Student: What is the starting design, and how does it sit on its target?

Tutor: It is a 126-residue nanobody against coenzyme PQQ synthesis protein D (PqqD) from Clostridia. All structures and outcomes here come from computational prediction, so real binding may differ.

Student: I have this target sequence: MKLKKEFLCHTTDQEAMLVPTGRAGFAGLVRGNKTLGIILNLLEKETTEAEIIAAMKARFDAPEEVLARDVRTALQNLRDVGALAE

And this starting nanobody: QVQLQESGGGLVMTGGSLRLSCAVSGRTLSDYAMAWFRQAPGKEREFVSGMLWSSGSTYSADSVKDRFTISRDKTKNTVYLQMNSLKPEDTAVYYCAAQRYDGFIVFGLPKKYDYWGQGTQVTVSS

Predicted complex (target, then binder):
Amino acid sequence: MKLKKEFLCHTTDQEAMLVPTGRAGFAGLVRGNKTLGIILNLLEKETTEAEIIAAMKARFDAPEEVLARDVRTALQNLRDVGALAE
Amino acid sequence: QVQLQESGGGLVMTGGSLRLSCAVSGRTLSDYAMAWFRQAPGKEREFVSGMLWSSGSTYSADSVKDRFTISRDKTKNTVYLQMNSLKPEDTAVYYCAAQRYDGFIVFGLPKKYDYWGQGTQVTVSS
């Protein structure tokens, strides 16, 4: 899975945004915290849910089940707006 | 446990202005994102404008971003939509909606919003 090119990713140290272009088929915005920013950066190239969860475990001191749930929720939200190429 | 009531709709001429209000009761909105949606006859609900209650950060659909402005008054627990340069294409029922923000938010998908008002009609005539 990876981000579709029709979506533009903007990240800072504390926030992330995913902005649709006119060809994305979605008229809205995805916005989140630093966690979303890390996930979006990993999705710039082909990856898997398991690889994203592993990257999150390397960066955060939270229980694995919490990180996995957060990743799944983020990926589902990205699917819901049509932002993932799978 | 959150109740939303829209007001301020009506009939207006092309080029005119209206301000919609959404009064919120039941709880404070510190962890919520607020949005306006609209639905024209025979169409799906479409996103108009939204904001994070706490920070006041806003986002509007491209079709309205230079004409419509979302705002809020924390002391009145009220969200506003200022609509300027109205066009017949803006004719719709306008809905106020709220979703809880937990660090990830999707503006623009109705299914993400847990609370909805009853709607207020805006009609823009030639």

Tutor: We number sequentially along each chain, without an antibody numbering scheme. The binder's CDR3 runs alongside a target strand, with Gly103, Ile105 and Phe107 making backbone hydrogen bonds to the target's Asn33, Arg31 and Leu29. Between them, Phe104 and Val106 reach toward the target's helices, while Lys111 and Lys112 form salt bridges with its Asp80. From CDR2, Ser57 hydrogen-bonds to the target's Arg31, and Tyr59 rests on its Gly28 and Leu29. Each mutant is compared with the baseline, the best design so far.

Student: Would you rate the swap Y59R as positive, negative or null for affinity?

Tutor: Strongly negative, by prediction. The binder's Tyr59 lies against the target's Gly28 and Leu29 and hydrogen-bonds to the Gly28 backbone. With arginine, no reliable bound structure emerges. A flexible, charged chain may be a poor substitute for that flat ring.

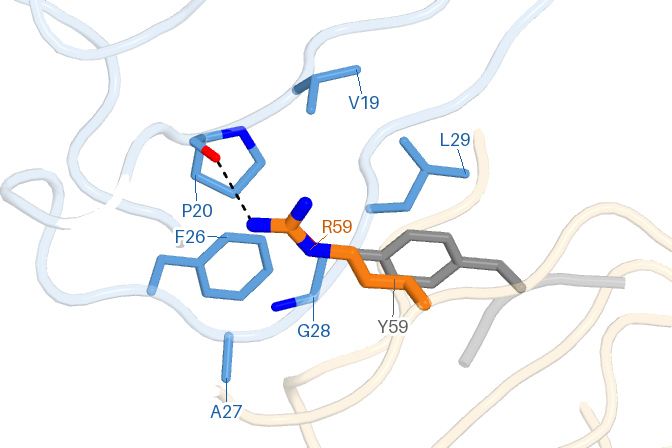
Y59R near the target's Gly28 and Leu29, with the old side chain gray, the new one orange and target residues blue. In every panel, a dashed line is a polar contact in that particular model; some don't hold up in repeat predictions, and the text doesn't count them.

Student: With G103W, would the complex be more or less stable?

Tutor: Far more stable, as modelled. Glycine offers only its backbone bond to the target's Asn33. Tryptophan keeps that and adds contact with Thr35, Leu36 and Asp70 on the target's helices, although the binder's Phe104 loses several contacts. The broad ring probably covers surface that glycine leaves bare. This becomes the baseline.

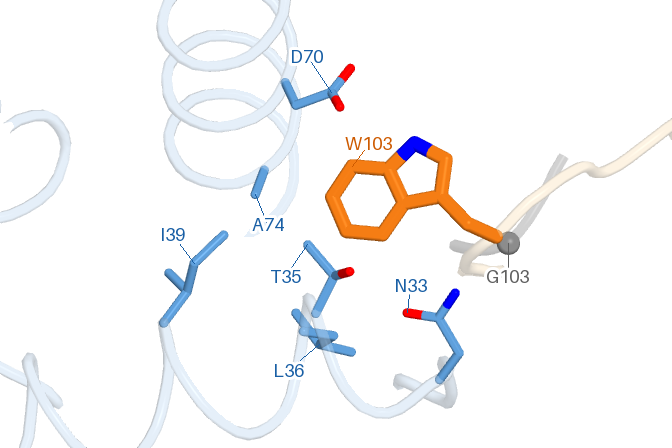
G103W beside the target's Asn33, Thr35, Leu36 and Asp70.

Student: Is F104M an improvement or a regression?

Tutor: A predicted improvement, and we keep it. With Trp103 next door, the binder's Phe104 touches only the target's Thr73 and Asn77. Methionine retains Asn77 and reaches Leu36 and Ala74. A flexible hydrophobic chain seems to fit beside the tryptophan better than a second rigid ring.

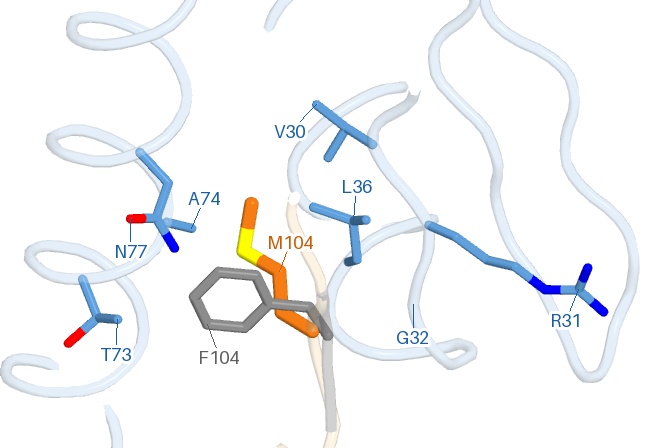
F104M among the target's Leu36, Thr73, Ala74 and Asn77.

Student: True or false: with W103G and F107S together, the binder falls behind the baseline.

Tutor: True, it is expected to bind far less well. Both backbone bonds survive, but position 103 loses its grip on the target's helices, and Ser107 gives up phenylalanine's contact with the target's Leu29. Removing the tryptophan probably explains much of the drop, though serine's share cannot be separated.

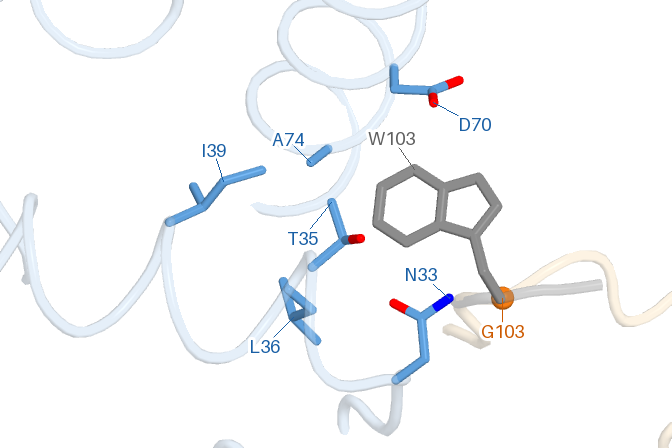
W103G with the target's Asn33, Thr35, Leu36 and Asp70.

Student: Does W103V improve or worsen binding?

Tutor: It worsens predicted binding greatly. Valine still bonds to the target's Asn33 and touches Thr35, Leu36 and Asp70, losing only Ala74. That looks like a small difference, so the extent of surface covered by tryptophan probably matters more than which residues it touches.

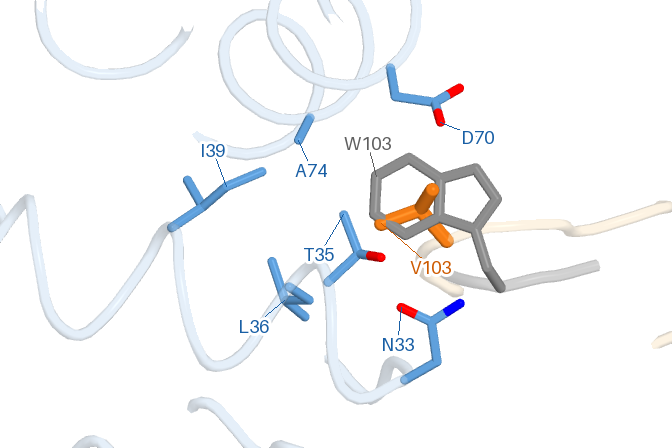
W103V facing the target's Thr35, Leu36, Asp70 and Ala74.

Student: How would you rate S57R for affinity?

Tutor: Null, most likely, on these predictions. The binder's Ser57 hydrogen-bonds to the target's Arg31. Arginine instead forms a salt bridge with the target's Glu15, but brings its positive charge close to Arg31. Attraction and repulsion may cancel, and the baseline stays.

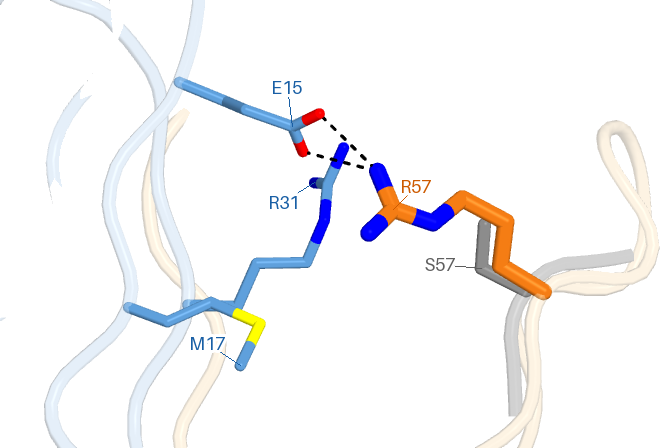
S57R with the target's Glu15, Met17 and Arg31.

Student: If G108H goes in, is the complex more or less stable?

Tutor: Less stable, in the prediction. The binder's Gly108 only grazes the target loop from Phe26 to Gly28. Histidine adds contact with the target's Leu29 and Val81, but neighbouring Leu109 loses the target's Phe26. CDR3 may need glycine's compactness or backbone freedom here.

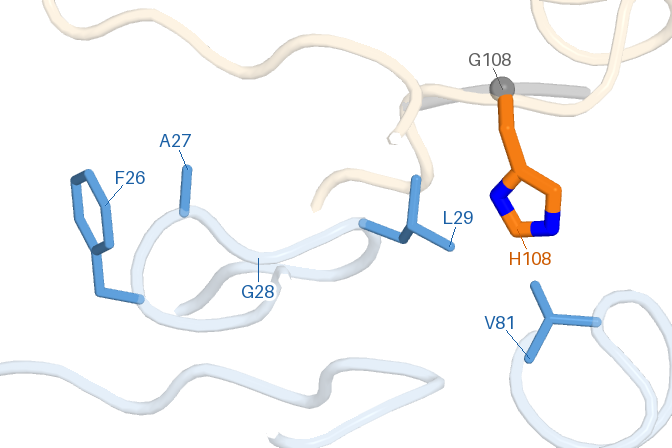
G108H near the target's Phe26, Leu29 and Val81.

Student: Is the L109F mutant an improvement or a regression?

Tutor: A regression, as computed. The binder's Leu109 sits against the target's Phe26, Asp80 and Val81. Phenylalanine loses Phe26, and the binder's Lys111 loses its salt bridge to Asp80. The larger ring seems to disturb the arrangement around that acidic residue.

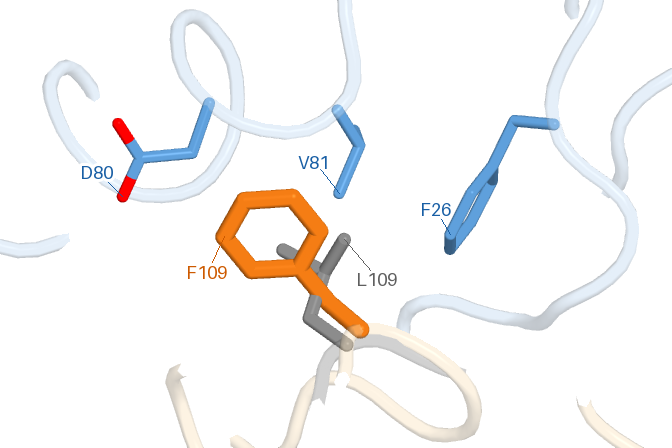
L109F beside the target's Phe26, Asp80 and Val81.

Student: True or false: with I105V and F107V, the binder no longer matches the baseline.

Tutor: If you mean it falls short, false; it is predicted to bind better. Both valines preserve the backbone bonds and side-chain contacts with the target's Arg31 and Leu29. The binder's Met104 gains the target's Val30, while Leu109 loses Phe26 and Val81. Those shifts give no clear explanation, but valine branches next to the backbone and favors a strand shape, which may help. Both swaps enter the baseline, and this mutant alone cannot divide the credit.

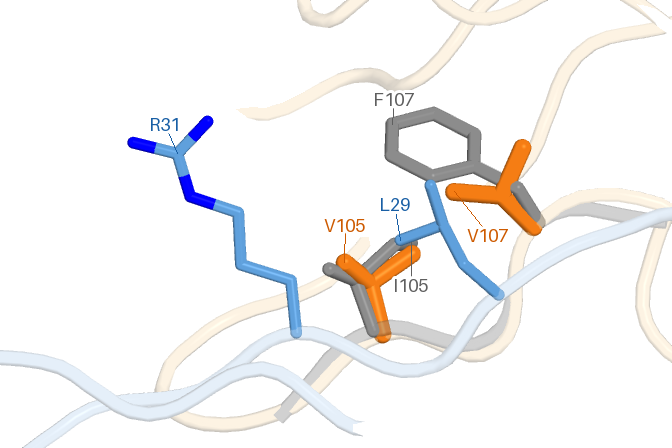
I105V and F107V along the target's Arg31 and Leu29.

Student: Can you tell me whether L52Y improves or worsens binding?

Tutor: It is expected to worsen it. In the baseline, the binder's Leu52 leans on the target's Arg31, while Ser57 and now Tyr59 hydrogen-bond to that arginine. Tyr52 still touches it, but both bonds disappear and Tyr59 turns to the target's Gly28. The extra bulk probably unsettles this cluster.

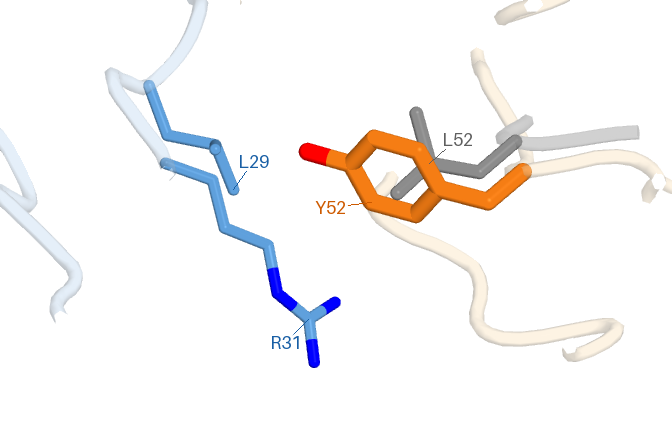
L52Y with the target's Leu29 and Arg31.

Student: Is V105Q positive, negative or null?

Tutor: Negative for predicted affinity. Glutamine keeps the backbone bond to the target's Arg31 but loses valine's side-chain contact, and the binder's Tyr59 lets go of Arg31 too. Arginine has a hydrocarbon stem beneath its charged tip, which a compact nonpolar neighbour may support better.

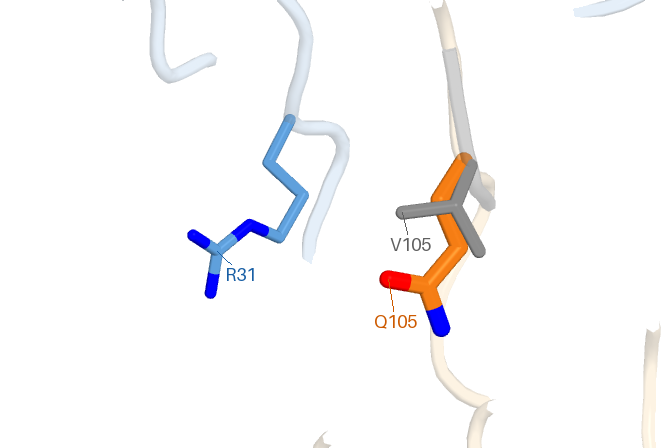
V105Q next to the target's Arg31.

Student: What do W103T and V105A together do to the stability of the complex?

Tutor: It is modelled as much less stable. The backbone bonds remain, but Thr103 touches only the target's Asn33, abandoning Thr35, Leu36 and Asp70, and Ala105 no longer rests against the target's Arg31. Backbone pairing apparently cannot make up for the missing side chains, though neither swap is isolated here.

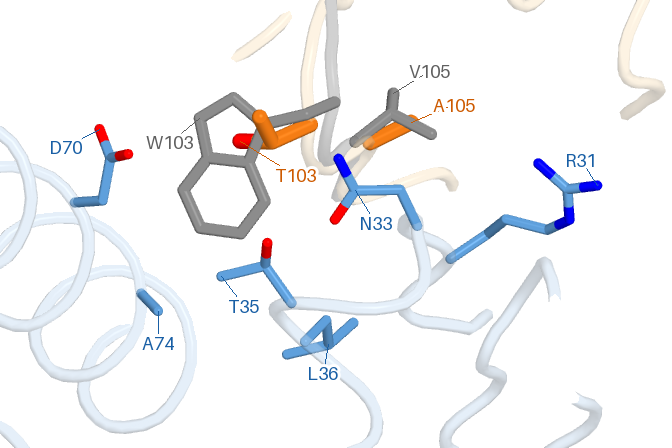
W103T and V105A with the target's Arg31, Asn33, Thr35, Leu36 and Asp70.

Student: For binding, is V106L an improvement or a regression?

Tutor: A predicted regression. The binder's Val106 rests on the target's Asn77, and leucine also reaches Val30 and Val81. However, the binder's Lys112 loses its salt bridge to the target's Asp80. The added bulk may push that part of CDR3 out of position.

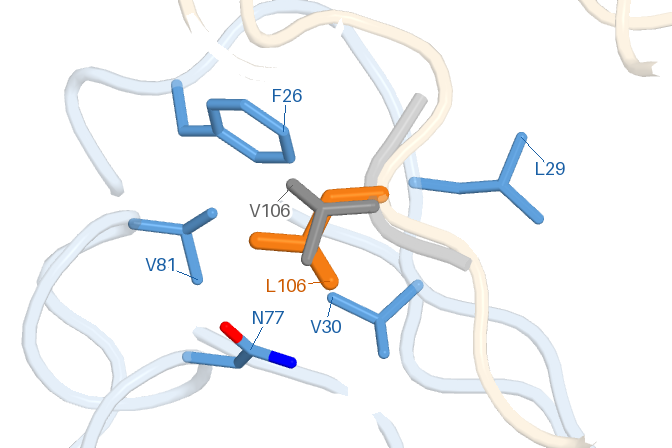
V106L among the target's Val30, Asn77 and Val81.

Student: True or false: the mutant with W103K and G108K binds less well than the baseline.

Tutor: True, and by a wide predicted margin. No dependable arrangement of the complex appears, so new contacts cannot be described. One lysine replaces the ring covering the target's Thr35, Leu36 and Asp70, and the other replaces the glycine near its Phe26 and Gly28. Either could be responsible.

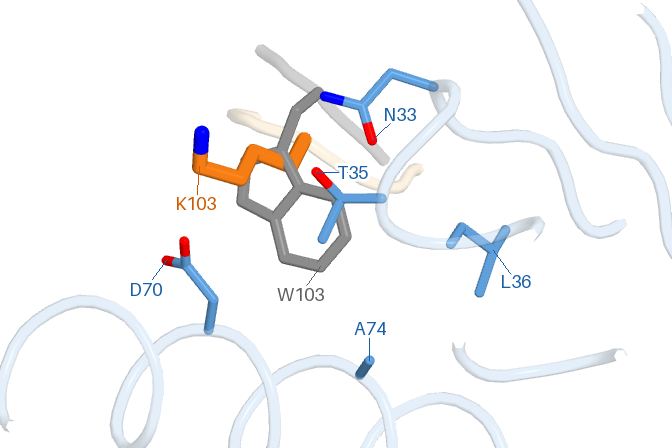
W103K near the target's Thr35, Leu36 and Asp70.

Student: Does V105Y help or hurt binding?

Tutor: It hurts, according to the prediction. Tyrosine keeps both the backbone bond and the side-chain contact with the target's Arg31, but the binder's Leu52 and Tyr59 lose their hold on that residue. The ring probably crowds them, so retaining its own contact is insufficient.

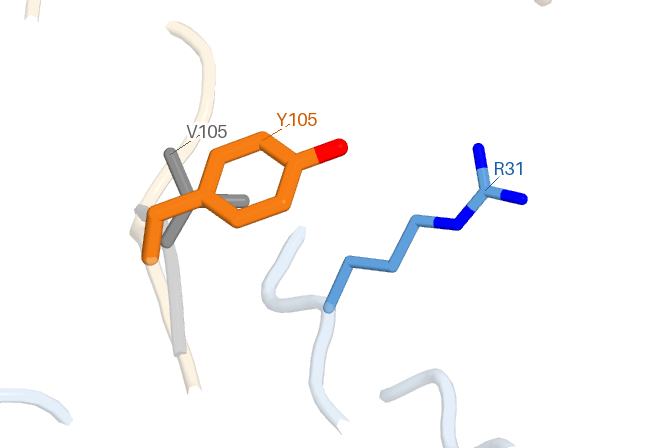
V105Y against the target's Arg31.

Student: How do you rate V106A for affinity?

Tutor: Negative, as modelled. Alanine hardly reaches the target's Asn77, where valine sits, and the binder's Met104 and Lys112 lose some contact with the target's Val30 and Asp80, respectively. Since leucine also fares worse, this space seems sized for valine.

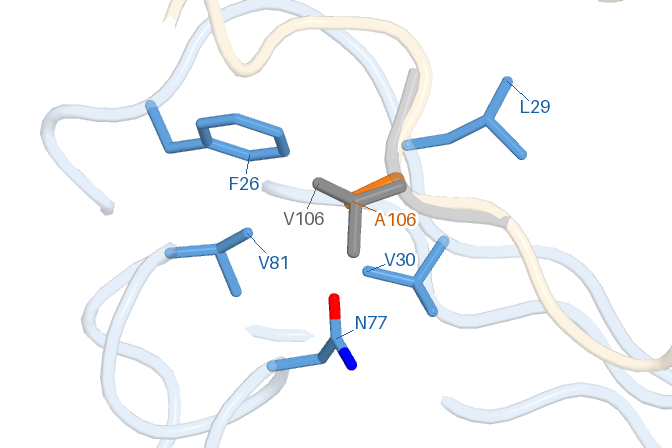
V106A near the target's Val30, Asn77 and Val81.

Student: With V105I, is the complex more or less stable?

Tutor: About equally stable, by prediction. Isoleucine makes the same backbone bond and side-chain contact with the target's Arg31, and the baseline stays. Because this undoes half of the earlier double swap without apparent cost, F107V probably supplies that pair's gain.

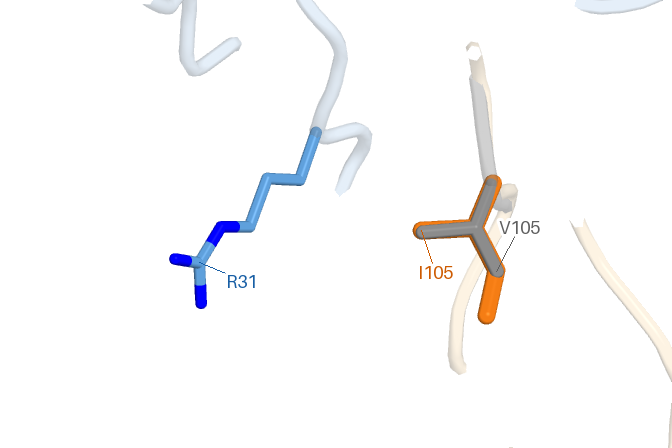
V105I beside the target's Arg31.

Student: Is S57E an improvement or a regression?

Tutor: Neither; it is predicted to perform on par. Glutamate turns serine's hydrogen bond with the target's Arg31 into a salt bridge, while the binder's Leu52 loses contact with that arginine. With either charge matching serine, position 57 looks tolerant, perhaps because water competes for these interactions.

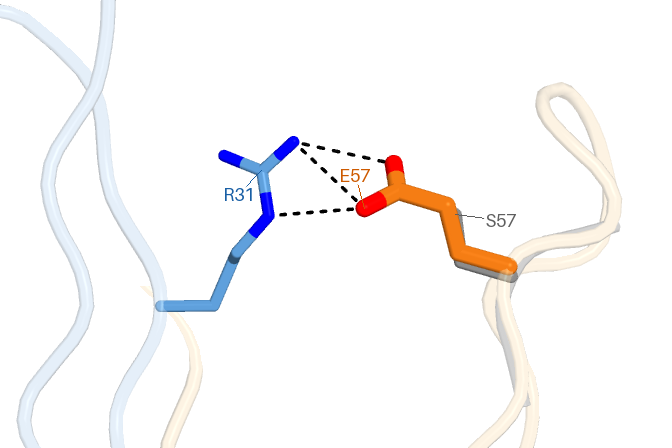
S57E facing the target's Arg31.

Student: Which design comes out best overall?

Tutor: The one carrying G103W, F104M, I105V and F107V. It has a confidently modelled interface and is predicted to bind far better than the start.

Its sequence is: QVQLQESGGGLVMTGGSLRLSCAVSGRTLSDYAMAWFRQAPGKEREFVSGMLWSSGSTYSADSVKDRFTISRDKTKNTVYLQMNSLKPEDTAVYYCAAQRYDWMVVVGLPKKYDYWGQGTQVTVSS

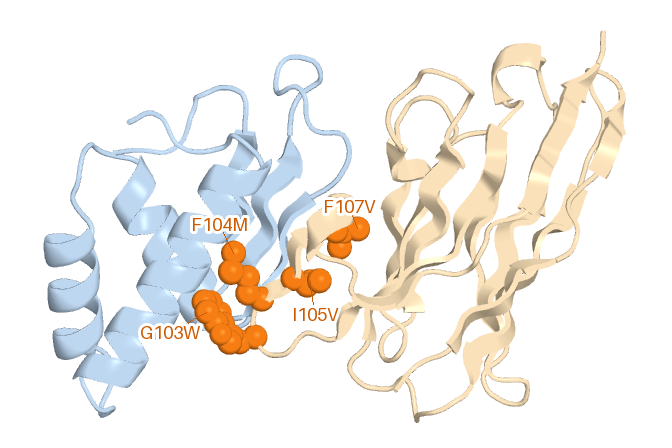
The final complex, with the target pale blue, the binder pale orange and side chains that differ from the start as orange spheres.

Student: So what does this target want from a binder?

Tutor: The predictions favor a CDR3 that pairs its backbone with the target's Leu29, Arg31 and Asn33, carrying side chains of carefully matched size. Binder position 103 matters most clearly, with a broad tryptophan covering the target's Thr35, Leu36 and Asp70. Beside it, they favor flexible methionine at 104, valine or isoleucine at 105, and valine at 106 and 107.

They also favor keeping Gly108 and Leu109, with Lys111 and Lys112 in reach of the target's Asp80, and Leu52 and Tyr59 around its Arg31. Charge at binder position 57 makes little predicted difference. The changes to avoid are shrinking 103, putting arginine at 59, glutamine at 105 or alanine at 106, and adding bulk at 52, 106, 108 or 109 or a ring at 105, where the newcomer tends to cost its neighbours their contacts.